A phenylalanine on one of the target's helices sits at the centre of this site, with nonpolar side chains beside it and acidic ones at the rim. The target is an ArsR/SmtB family metalloregulatory transcription factor from Pseudomonadota, and the binder is a 116-residue nanobody. Every structure and binding effect described here is computed, not measured.

The target sequence is: MNASDKLTELADMFHLMGDPTRLSILFACLDRARAVGELAVETGASASLVSHHLRLLRAARIVRAERRGRQIFYCAADAHIRDVLRDMVAHAGEPQVTVHDNSRPPAKPRRTRRKDVA

The starting nanobody is: QLQLVESGGGLVQAGGSMRLSCAASGSVRVYVGGWHRQAPGKQRELVAAILISYTYYDDSVKGRFTISRDNTKNTVYLQMNSLKVEDTAVYYCARLRFSRRRYSYWGQGTQVTVSS

Folding the sequences together gives this model.
């Protein structure tokens, strides 16, 4: 696999994680494994929609499945996936986060406003 | 339109505990929230966040603060234990609502003062 193919593969992985529903599912099981029913409750999505997204995430090796008794639980595929998402949350917490549009308190069109992202 | 109501601030002695609440008004449930704080002369910093069920804490508060949410009340809580003087700040709740446009909503802030 050459460098161009690797970059394409990474871009596809980020695209999959960038979907709001798939990202919500990832955060719902980032710290611990959860079954489809739990993920549906935590995200407010239907179980069938959660199952669909889990198939996409599993095929891309973003999540993995664990059998526990008669149920299957899902979690981040490995520590790399977990660490990337945790680091992005920590990055969003950096002190100067405010300026892009709807991410700062208080809100203003230009910068410093008054509305900041979380 | 979403409005945030923060409550629970005030004065507490060092070593004490306090719980902040952030209720979102309206019919739309919001699963993402966080708390920021700003001490005098400092930049606002993220203290804790909850993204669905994932929780994040700044290193300065890990083990002392706990963020949680109650979906039936559309409310996010920050339980603050073992408070220190350096925790003194205005605390701001932030919530994120996804729609066709992403909207970040902020509370008006609540003062937390920790006396020695």
């Amino acid at each position: 696999m050459n460098a161009s193919d690797k970059l394409t593969e990474l871009a596809d992985m980020f695209h999959l994680m960038g979907d709001p529903t798939r990202l919500s599912i990832l955060f719902a099981c980032l710290d611990r494994a959860r079954a489809v029913g739990e993920l549906a409750v935590e995200t407010g999505a239907s179980a069938s929609l959660v199952s669909h997204h889990l198939r996409l995430l599993r095929a891309a090796r973003i999540v993995r499945a664990e059998r526990r008794g008669r149920q299957i639980f899902y979690c981040a595929a490995d520590a790399h996936i977990r660490d990337v998402l945790r680091d992005m949350v920590a990055h969003a917490g950096e002190p100067q986060v405010t300026v892009h549009d709807n991410s700062r308190p208080p809100a203003k069109p230009r910068r410093t406003r008054r509305k900041d992202v979380a | 339109q979403l409005q945030l109501v923060e409550s629970g601030g005030g004065l507490v002695q060092a070593g004490g505990s306090m719980r902040l609440s952030c209720a979102a008004s309206g019919s739309v449930r919001v699963y993402v929230g966080g708390w920021h704080r700003q001490a005098p002369g400092k930049q606002r910093e993220l203290v804790a966040a909850i993204l669905i069920s994932y929780t994040y804490y700044d290193d300065s508060v890990k083990g002392r603060f706990t963020i949680s949410r109650d979906n039936t009340k559309n409310t996010v809580y920050l339980q603050m234990n073992s408070l220190k003087v350096e925790d003194t700040a205005v605390y701001y709740c932030a919530r994120l609502r996804f729609s066709r446009r992403r909207y970040s909503y902020w509370g008006q802030g609540t003062q937390v003062t920790v006396s020695s």

Residues are numbered sequentially along each chain, not by an antibody scheme. At the start, the binder's CDR2 loop surrounds that phenylalanine, target F27, with L51, I52 and Y54. Binder Y56 lies against target V89 and A90, framework R69 forms a salt bridge with target E42, and F98 of CDR3 rests on target P20. Each step mutates the running best, beginning with this nanobody.

Swapping in Y31->Q in CDR1 and R97->S in CDR3 is predicted to make a stronger binder. Y31 only grazes target E42, T43 and G44, whereas the glutamine hydrogen-bonds to the backbone of T43. R97 has no steady contact, and the serine brushes target A92. The pose shifts, and binder F98 leaves target P20. The new hydrogen bond may help, but neither mutation is tested alone. Both are carried forward.

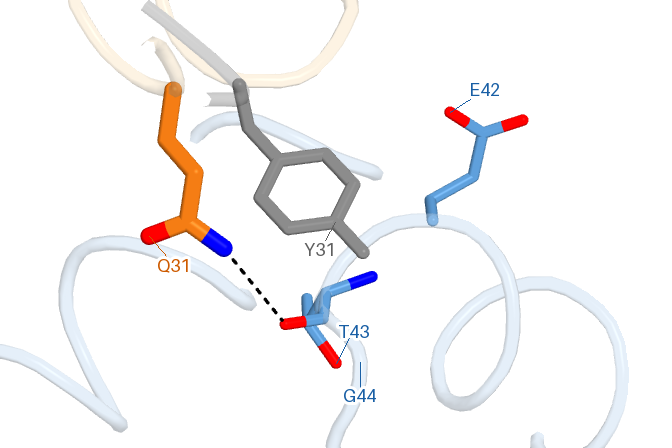
Y31->Q beside target E42, T43 and G44, with the old side chain gray, the new one orange and target residues blue. The close-ups each come from a single predicted structure, whose polar contacts are dashed; the text goes by what most predictions agree on, which may be fewer bonds.

Per the model, I52->T in CDR2 with R95->W in CDR3 probably lowers affinity sharply. I52 nestles among target S24, F27, A28, E42 and T43, while R95 has no lasting partner. The variant cannot be placed on the target with confidence. A smaller, more polar threonine may fill the isoleucine's niche poorly, though the bulky tryptophan could also be responsible.

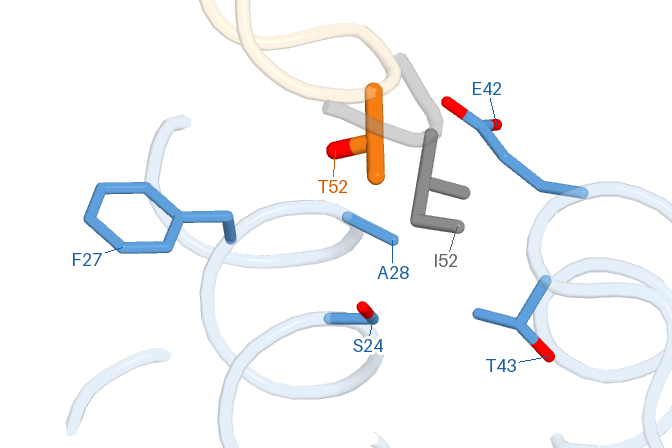
I52->T among target S24, F27, A28, E42 and T43.

With S53->N in CDR2 and Y105->F in CDR3, predicted affinity falls. In the running best, S53 hydrogen-bonds to the backbone of target A28, and Y105 leans on V117 near the target's C-terminus. No reliable pose emerges for the variant. Asparagine may be too large for the serine's place, but its effect cannot be separated from the loss of the tyrosine hydroxyl.

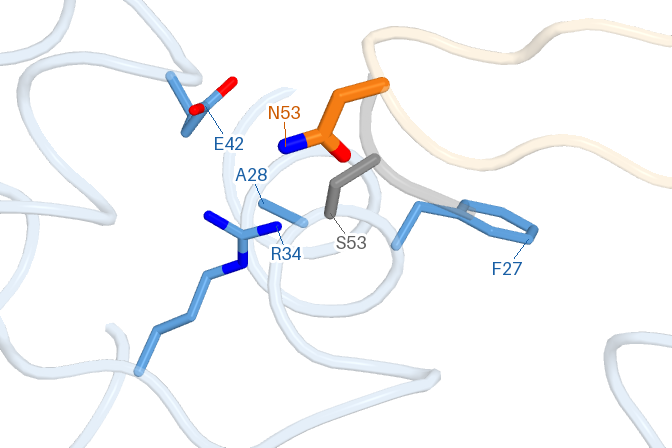
S53->N near target F27, A28, R34 and E42.

Introducing L51->Y in CDR2 is expected to strengthen binding. Both side chains lie against target F27 and V89, but the pose adjusts: binder S53 gains a hydrogen bond to the backbone of F27, and binder F98 settles onto target P20 and L23. The benefit could come from a broader ring covering the nonpolar patch, or from the way other residues are reseated. This variant becomes the running best.

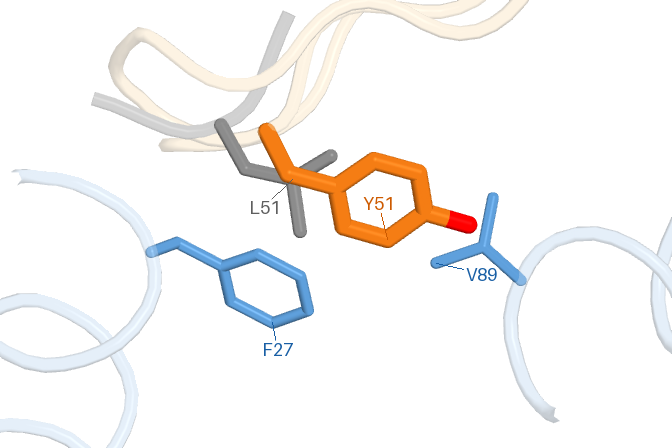
L51->Y with target F27 and V89.

The model suggests that Y54->F in CDR2 lowers affinity. Either ring contacts target F27, L30, D31, R86 and V89, but the binder shifts and its R69 loses a hydrogen bond to the backbone of target E42. Only a hydroxyl has been removed, so that group may suit the charged surroundings of D31 and R86 or help position the ring. The tyrosine stays.

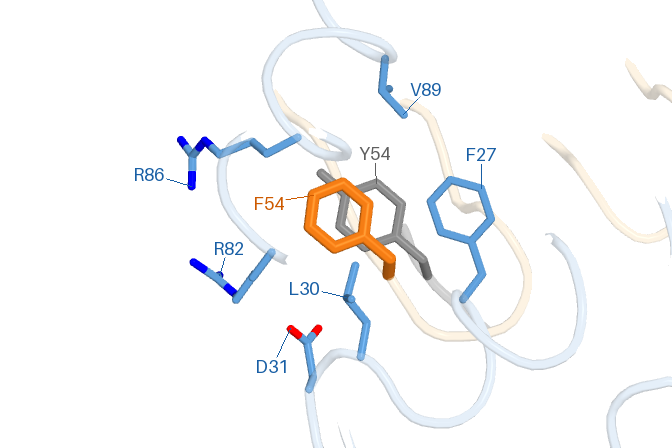
Y54->F among target F27, L30, D31, R82, R86 and V89.

With R100->A and Y103->E in CDR3, computed affinity stays about where it was. Neither original residue holds the target steadily, nor does the alanine, and the glutamate merely skims target R113. In the shifted pose, binder Q31 hydrogen-bonds to the backbone of target T43, binder Y56 reaches target R86, and binder S53 trades its bond to the target F27 backbone for one to R34. These rearrangements bring no clear benefit, and the pair is not kept.

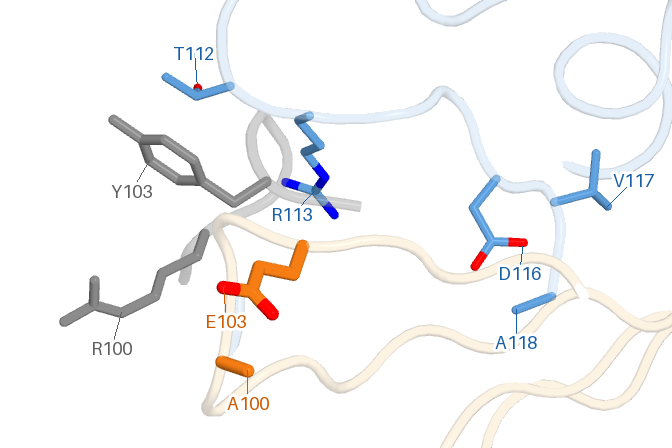
Y103->E and R100->A with target T112, R113, D116, V117 and A118.

Swapping in R100->N alone is predicted to leave a weaker binder. Neither side chain has a steady target contact, yet the pose moves. Binder R101 gains a hydrogen bond to the backbone of target G18, while binder F98 comes off target P20. Position 100 may act indirectly, through the shape of CDR3.

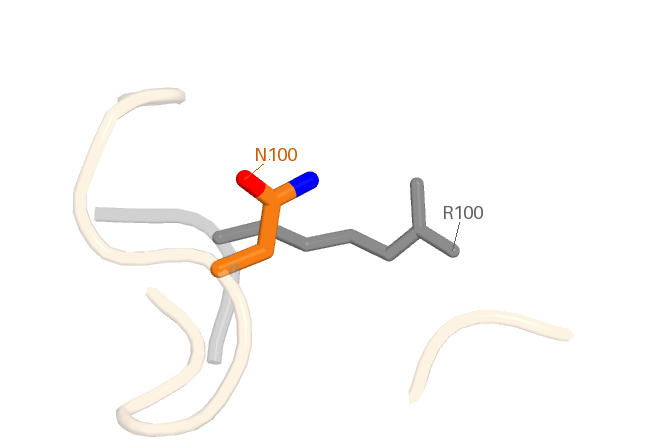
R100->N, with the old binder laid onto the new pose and no target residue close enough to draw.

Per the model, S27->I in the binder's CDR1 probably reduces affinity. This position makes no lasting contact before or after, so nothing local explains the result. The binder does shift, however, and its F98 loses hold of target L23 and F27. That distant loss of packing is a possible cause.

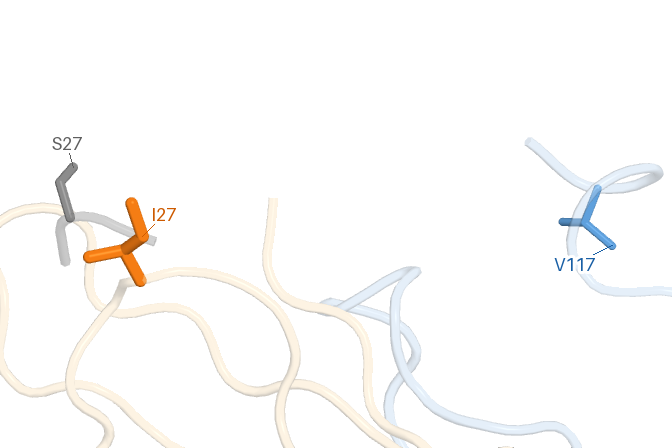
Binder S27->I with target V117.

With F98->L in CDR3, modelled affinity falls. The phenylalanine spreads across target P20, L23, S24 and F27, whereas leucine, in a shifted pose, only brushes P20 and S24. Both are hydrophobic, which suggests that this surface also calls for the reach and flat face of a ring.

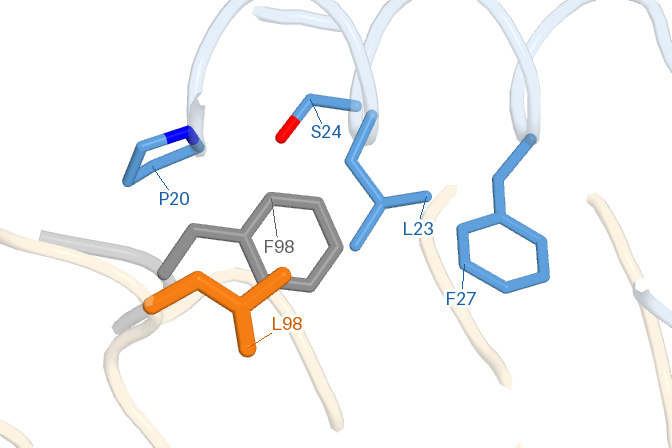
F98->L beside target P20, L23, S24 and F27.

Putting in F98->Y instead is expected to leave a far weaker binder. The phenylalanine's fit against target P20, L23, S24 and F27 gives way to a complex too uncertain to interpret. Tyrosine keeps the ring but adds a hydroxyl, which needs room and is costly to bury without a partner. Together with the leucine result, this points to a preference for a ring that is wholly nonpolar.

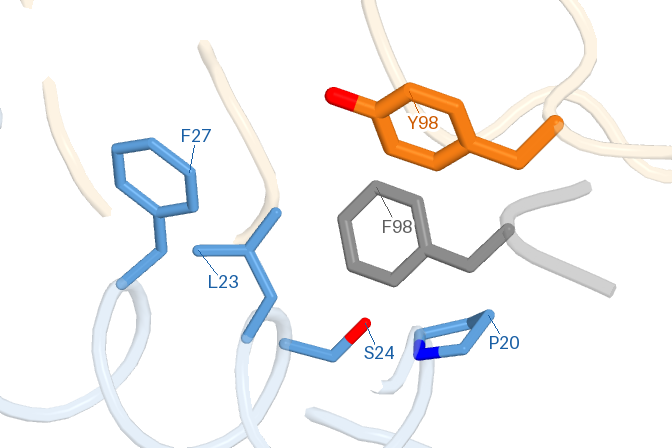
F98->Y beside target P20, L23, S24 and F27.

By the model's estimate, S99->I with R100->N in CDR3 lowers affinity greatly. S99 lightly touches target P20, R100 has no steady contact, and the variant finds no dependable pose. R100->N alone carries a smaller predicted penalty, so the isoleucine probably adds to the harm, perhaps by constraining the loop next to binder F98.

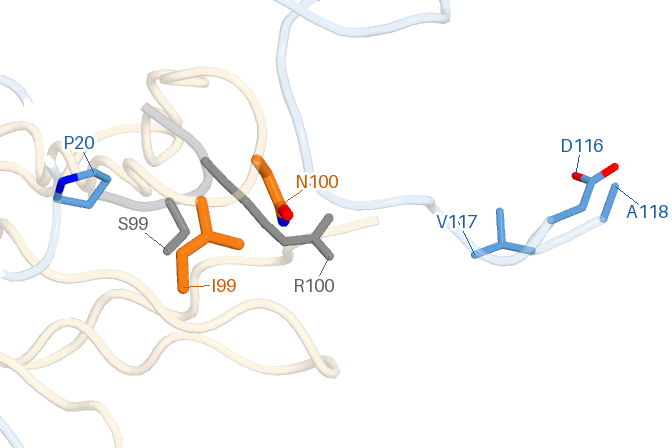
R100->N and S99->I with target P20, D116, V117 and A118.

With I52->L in CDR2 and R100->G in CDR3, predicted affinity drops steeply. I52 fits against target S24, F27, A28 and E42, while R100 holds nothing steadily, and the variant has no trustworthy pose to compare. Leucine matches isoleucine in size but branches farther from the backbone, which could spoil a close fit. Glycine could equally loosen CDR3, so the cause remains open.

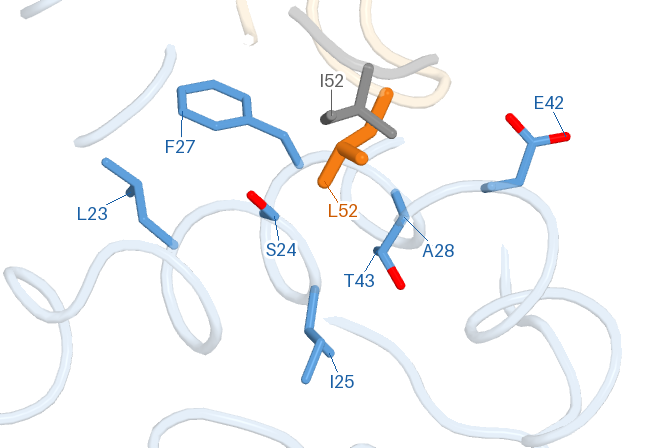
I52->L, with the variant laid onto the earlier design's pose, near target S24, F27, A28 and E42.

Swapping in Y54->F in CDR2 and Y103->K in CDR3 is predicted to weaken binding severely. Y54 lies among target F27, L30, D31, R86 and V89, and Y103 has no regular partner. The variant's placement is unresolved. Since it fares worse than Y54->F alone, the lysine or the combination seems to add a cost that the contacts do not explain.

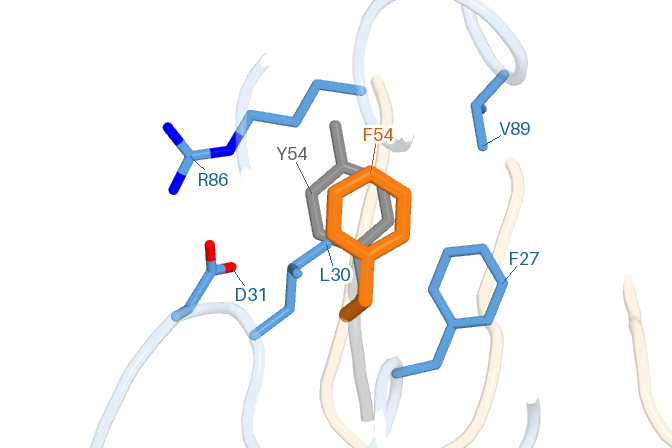
Y54->F, with the variant laid onto the earlier design's pose, among target F27, L30, D31, R86 and V89.

Per the model, S99->R in CDR3 probably lowers affinity. The serine's light touch on target P20 becomes an equally light one on G44, and as the pose shifts, binder S53 loses its hydrogen bond to the backbone of target F27. The long, charged side chain finds no firm partner. Both replacements tried at position 99 are consistent with a preference for something small.

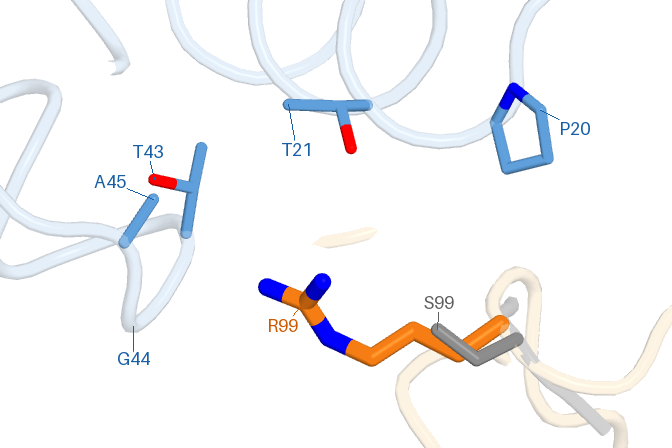
S99->R with target P20, T21, T43, G44 and A45.

With S53->A in CDR2, computed affinity rises. Serine hydrogen-bonds to the backbone of target F27 and A28, while alanine, in an adjusted pose, simply rests against A28. A hydroxyl must shed water to enter an interface, and its new bonds do not always repay that cost. A methyl group may therefore suit this spot better. A53 joins the running best.

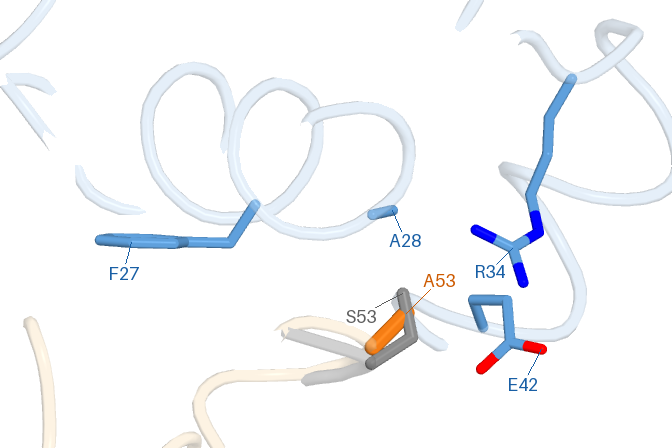
S53->A near target F27, A28, R34 and E42.

Bringing in V32->L and G33->M in CDR1 with Y51->I in CDR2 is expected to give a stronger binder. L32 reaches target V89, where the shorter valine had no steady contact. I51 keeps the tyrosine's contact with target F27 but gives up V89, and position 33 has no stable target contact either way.

The binder also reseats itself. Its H36 hydrogen-bonds to the backbone of target G93, its Y54 makes a backbone-to-backbone bond with target F27, and its T55 backbone bonds to target D31. Meanwhile binder R69 loses its salt bridge and hydrogen bond to target E42, and binder F98 leaves target P20. L32 and I51 may share the surface that the tyrosine covered alone, but no single mutation can take the credit. All three are carried forward.

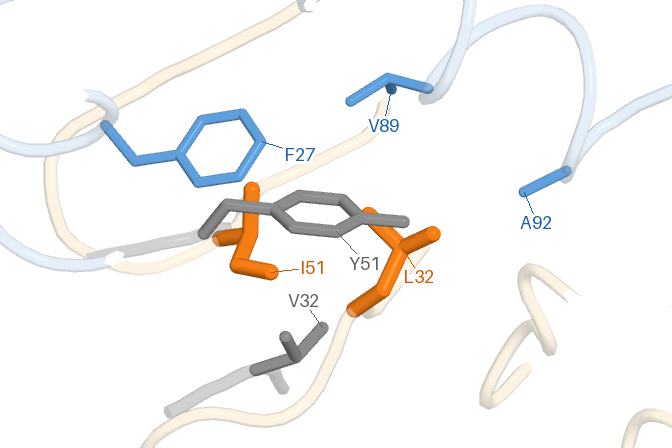
Y51->I and V32->L with target F27, V89 and A92.

According to the model, Y56->F in CDR2 probably leaves affinity about the same. Although the pose shifts, both rings lie against target R86, V89 and A90. The hydroxyl appears dispensable here, unlike that of binder Y54, so the same chemical change can matter differently within one loop. The running best keeps Y56.

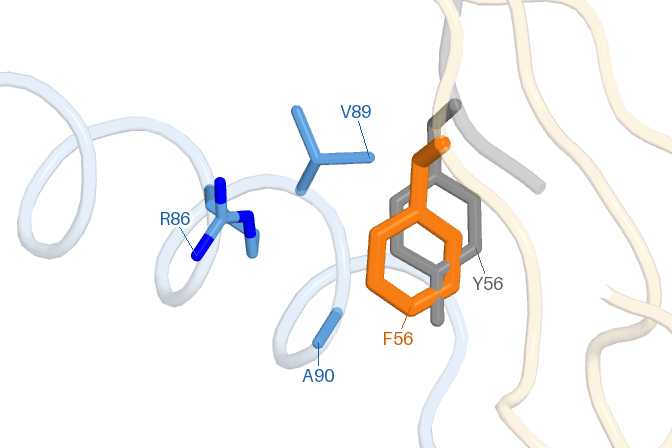
Y56->F beside target R86, V89 and A90.

With A53->Q, T55->Y and Y56->F, all in CDR2, predicted affinity falls. Glutamine keeps the alanine's contacts with target A28 and E42, reaches R34, and hydrogen-bonds to both charged residues. Y55 retains the backbone bond to target D31 but loses the one made by the threonine side chain. F56 packs as the tyrosine does and is about neutral alone, so suspicion falls on crowding at position 53, the lost bond at 55, or both.

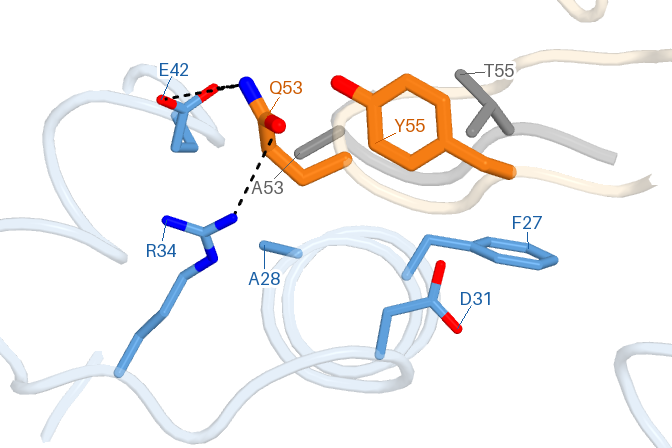
A53->Q and T55->Y with target F27, A28, D31, R34 and E42.

Swapping in A53->H is predicted to leave a weaker binder. Histidine touches target A28 and E42 as alanine does, and adds contact with R34 and a hydrogen bond to E42. However, the pose shifts and binder T55 loses its side-chain bond to target D31. A large residue here may displace the loop at a cost greater than its new contacts return. The alanine stays.

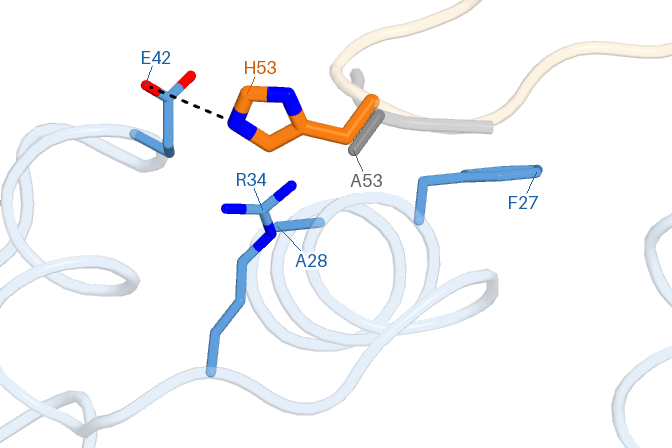
A53->H, with the old binder laid onto the new pose, near target F27, A28, R34 and E42.

The overall best design differs from the start by Y31->Q, V32->L, G33->M, L51->I, S53->A and R97->S. It is predicted to bind far better than the starting nanobody, and its interface is modelled with confidence.

Its sequence is: QLQLVESGGGLVQAGGSMRLSCAASGSVRVQLMGWHRQAPGKQRELVAAIIIAYTYYDDSVKGRFTISRDNTKNTVYLQMNSLKVEDTAVYYCARLSFSRRRYSYWGQGTQVTVSS

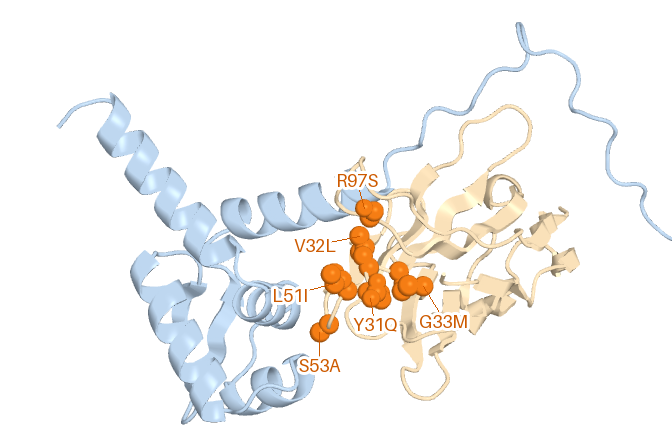
The whole final complex, with the target pale blue, the binder pale orange and side chains that differ from the start as orange spheres.

The predictions favor a binder whose CDR2 closely covers the nonpolar surface around target F27, A28 and V89. In that loop they favor isoleucine at 52, although its replacements were only tried alongside other mutations, a small alanine at 53, and tyrosine with its hydroxyl at 54. Threonine at 55 suits target D31, bonding through both backbone and side chain, and either tyrosine or phenylalanine serves at 56. Position 51 needs a hydrophobic face against target F27: tyrosine outperforms leucine, and isoleucine works in the company of binder L32 and M33, with L32 covering target V89.

Outside CDR2, framework H36 and L46 meet target G93, and binder L96 rests on target A92. Phenylalanine is favored at binder position 98, though its alternatives were tested while it faced target P20 and L23, and in the final pose it lies on M88, V89 and A92. The predictions argue against bulk at binder positions 53 and 99, removing the hydroxyl at 54, and adding one at 98. They also warn against treating positions without steady contacts, such as binder 27 and 100, as free to change. On this target they favor snug nonpolar packing edged with hydrogen bonds to or from the backbone, over larger polar side chains that reach for extra partners.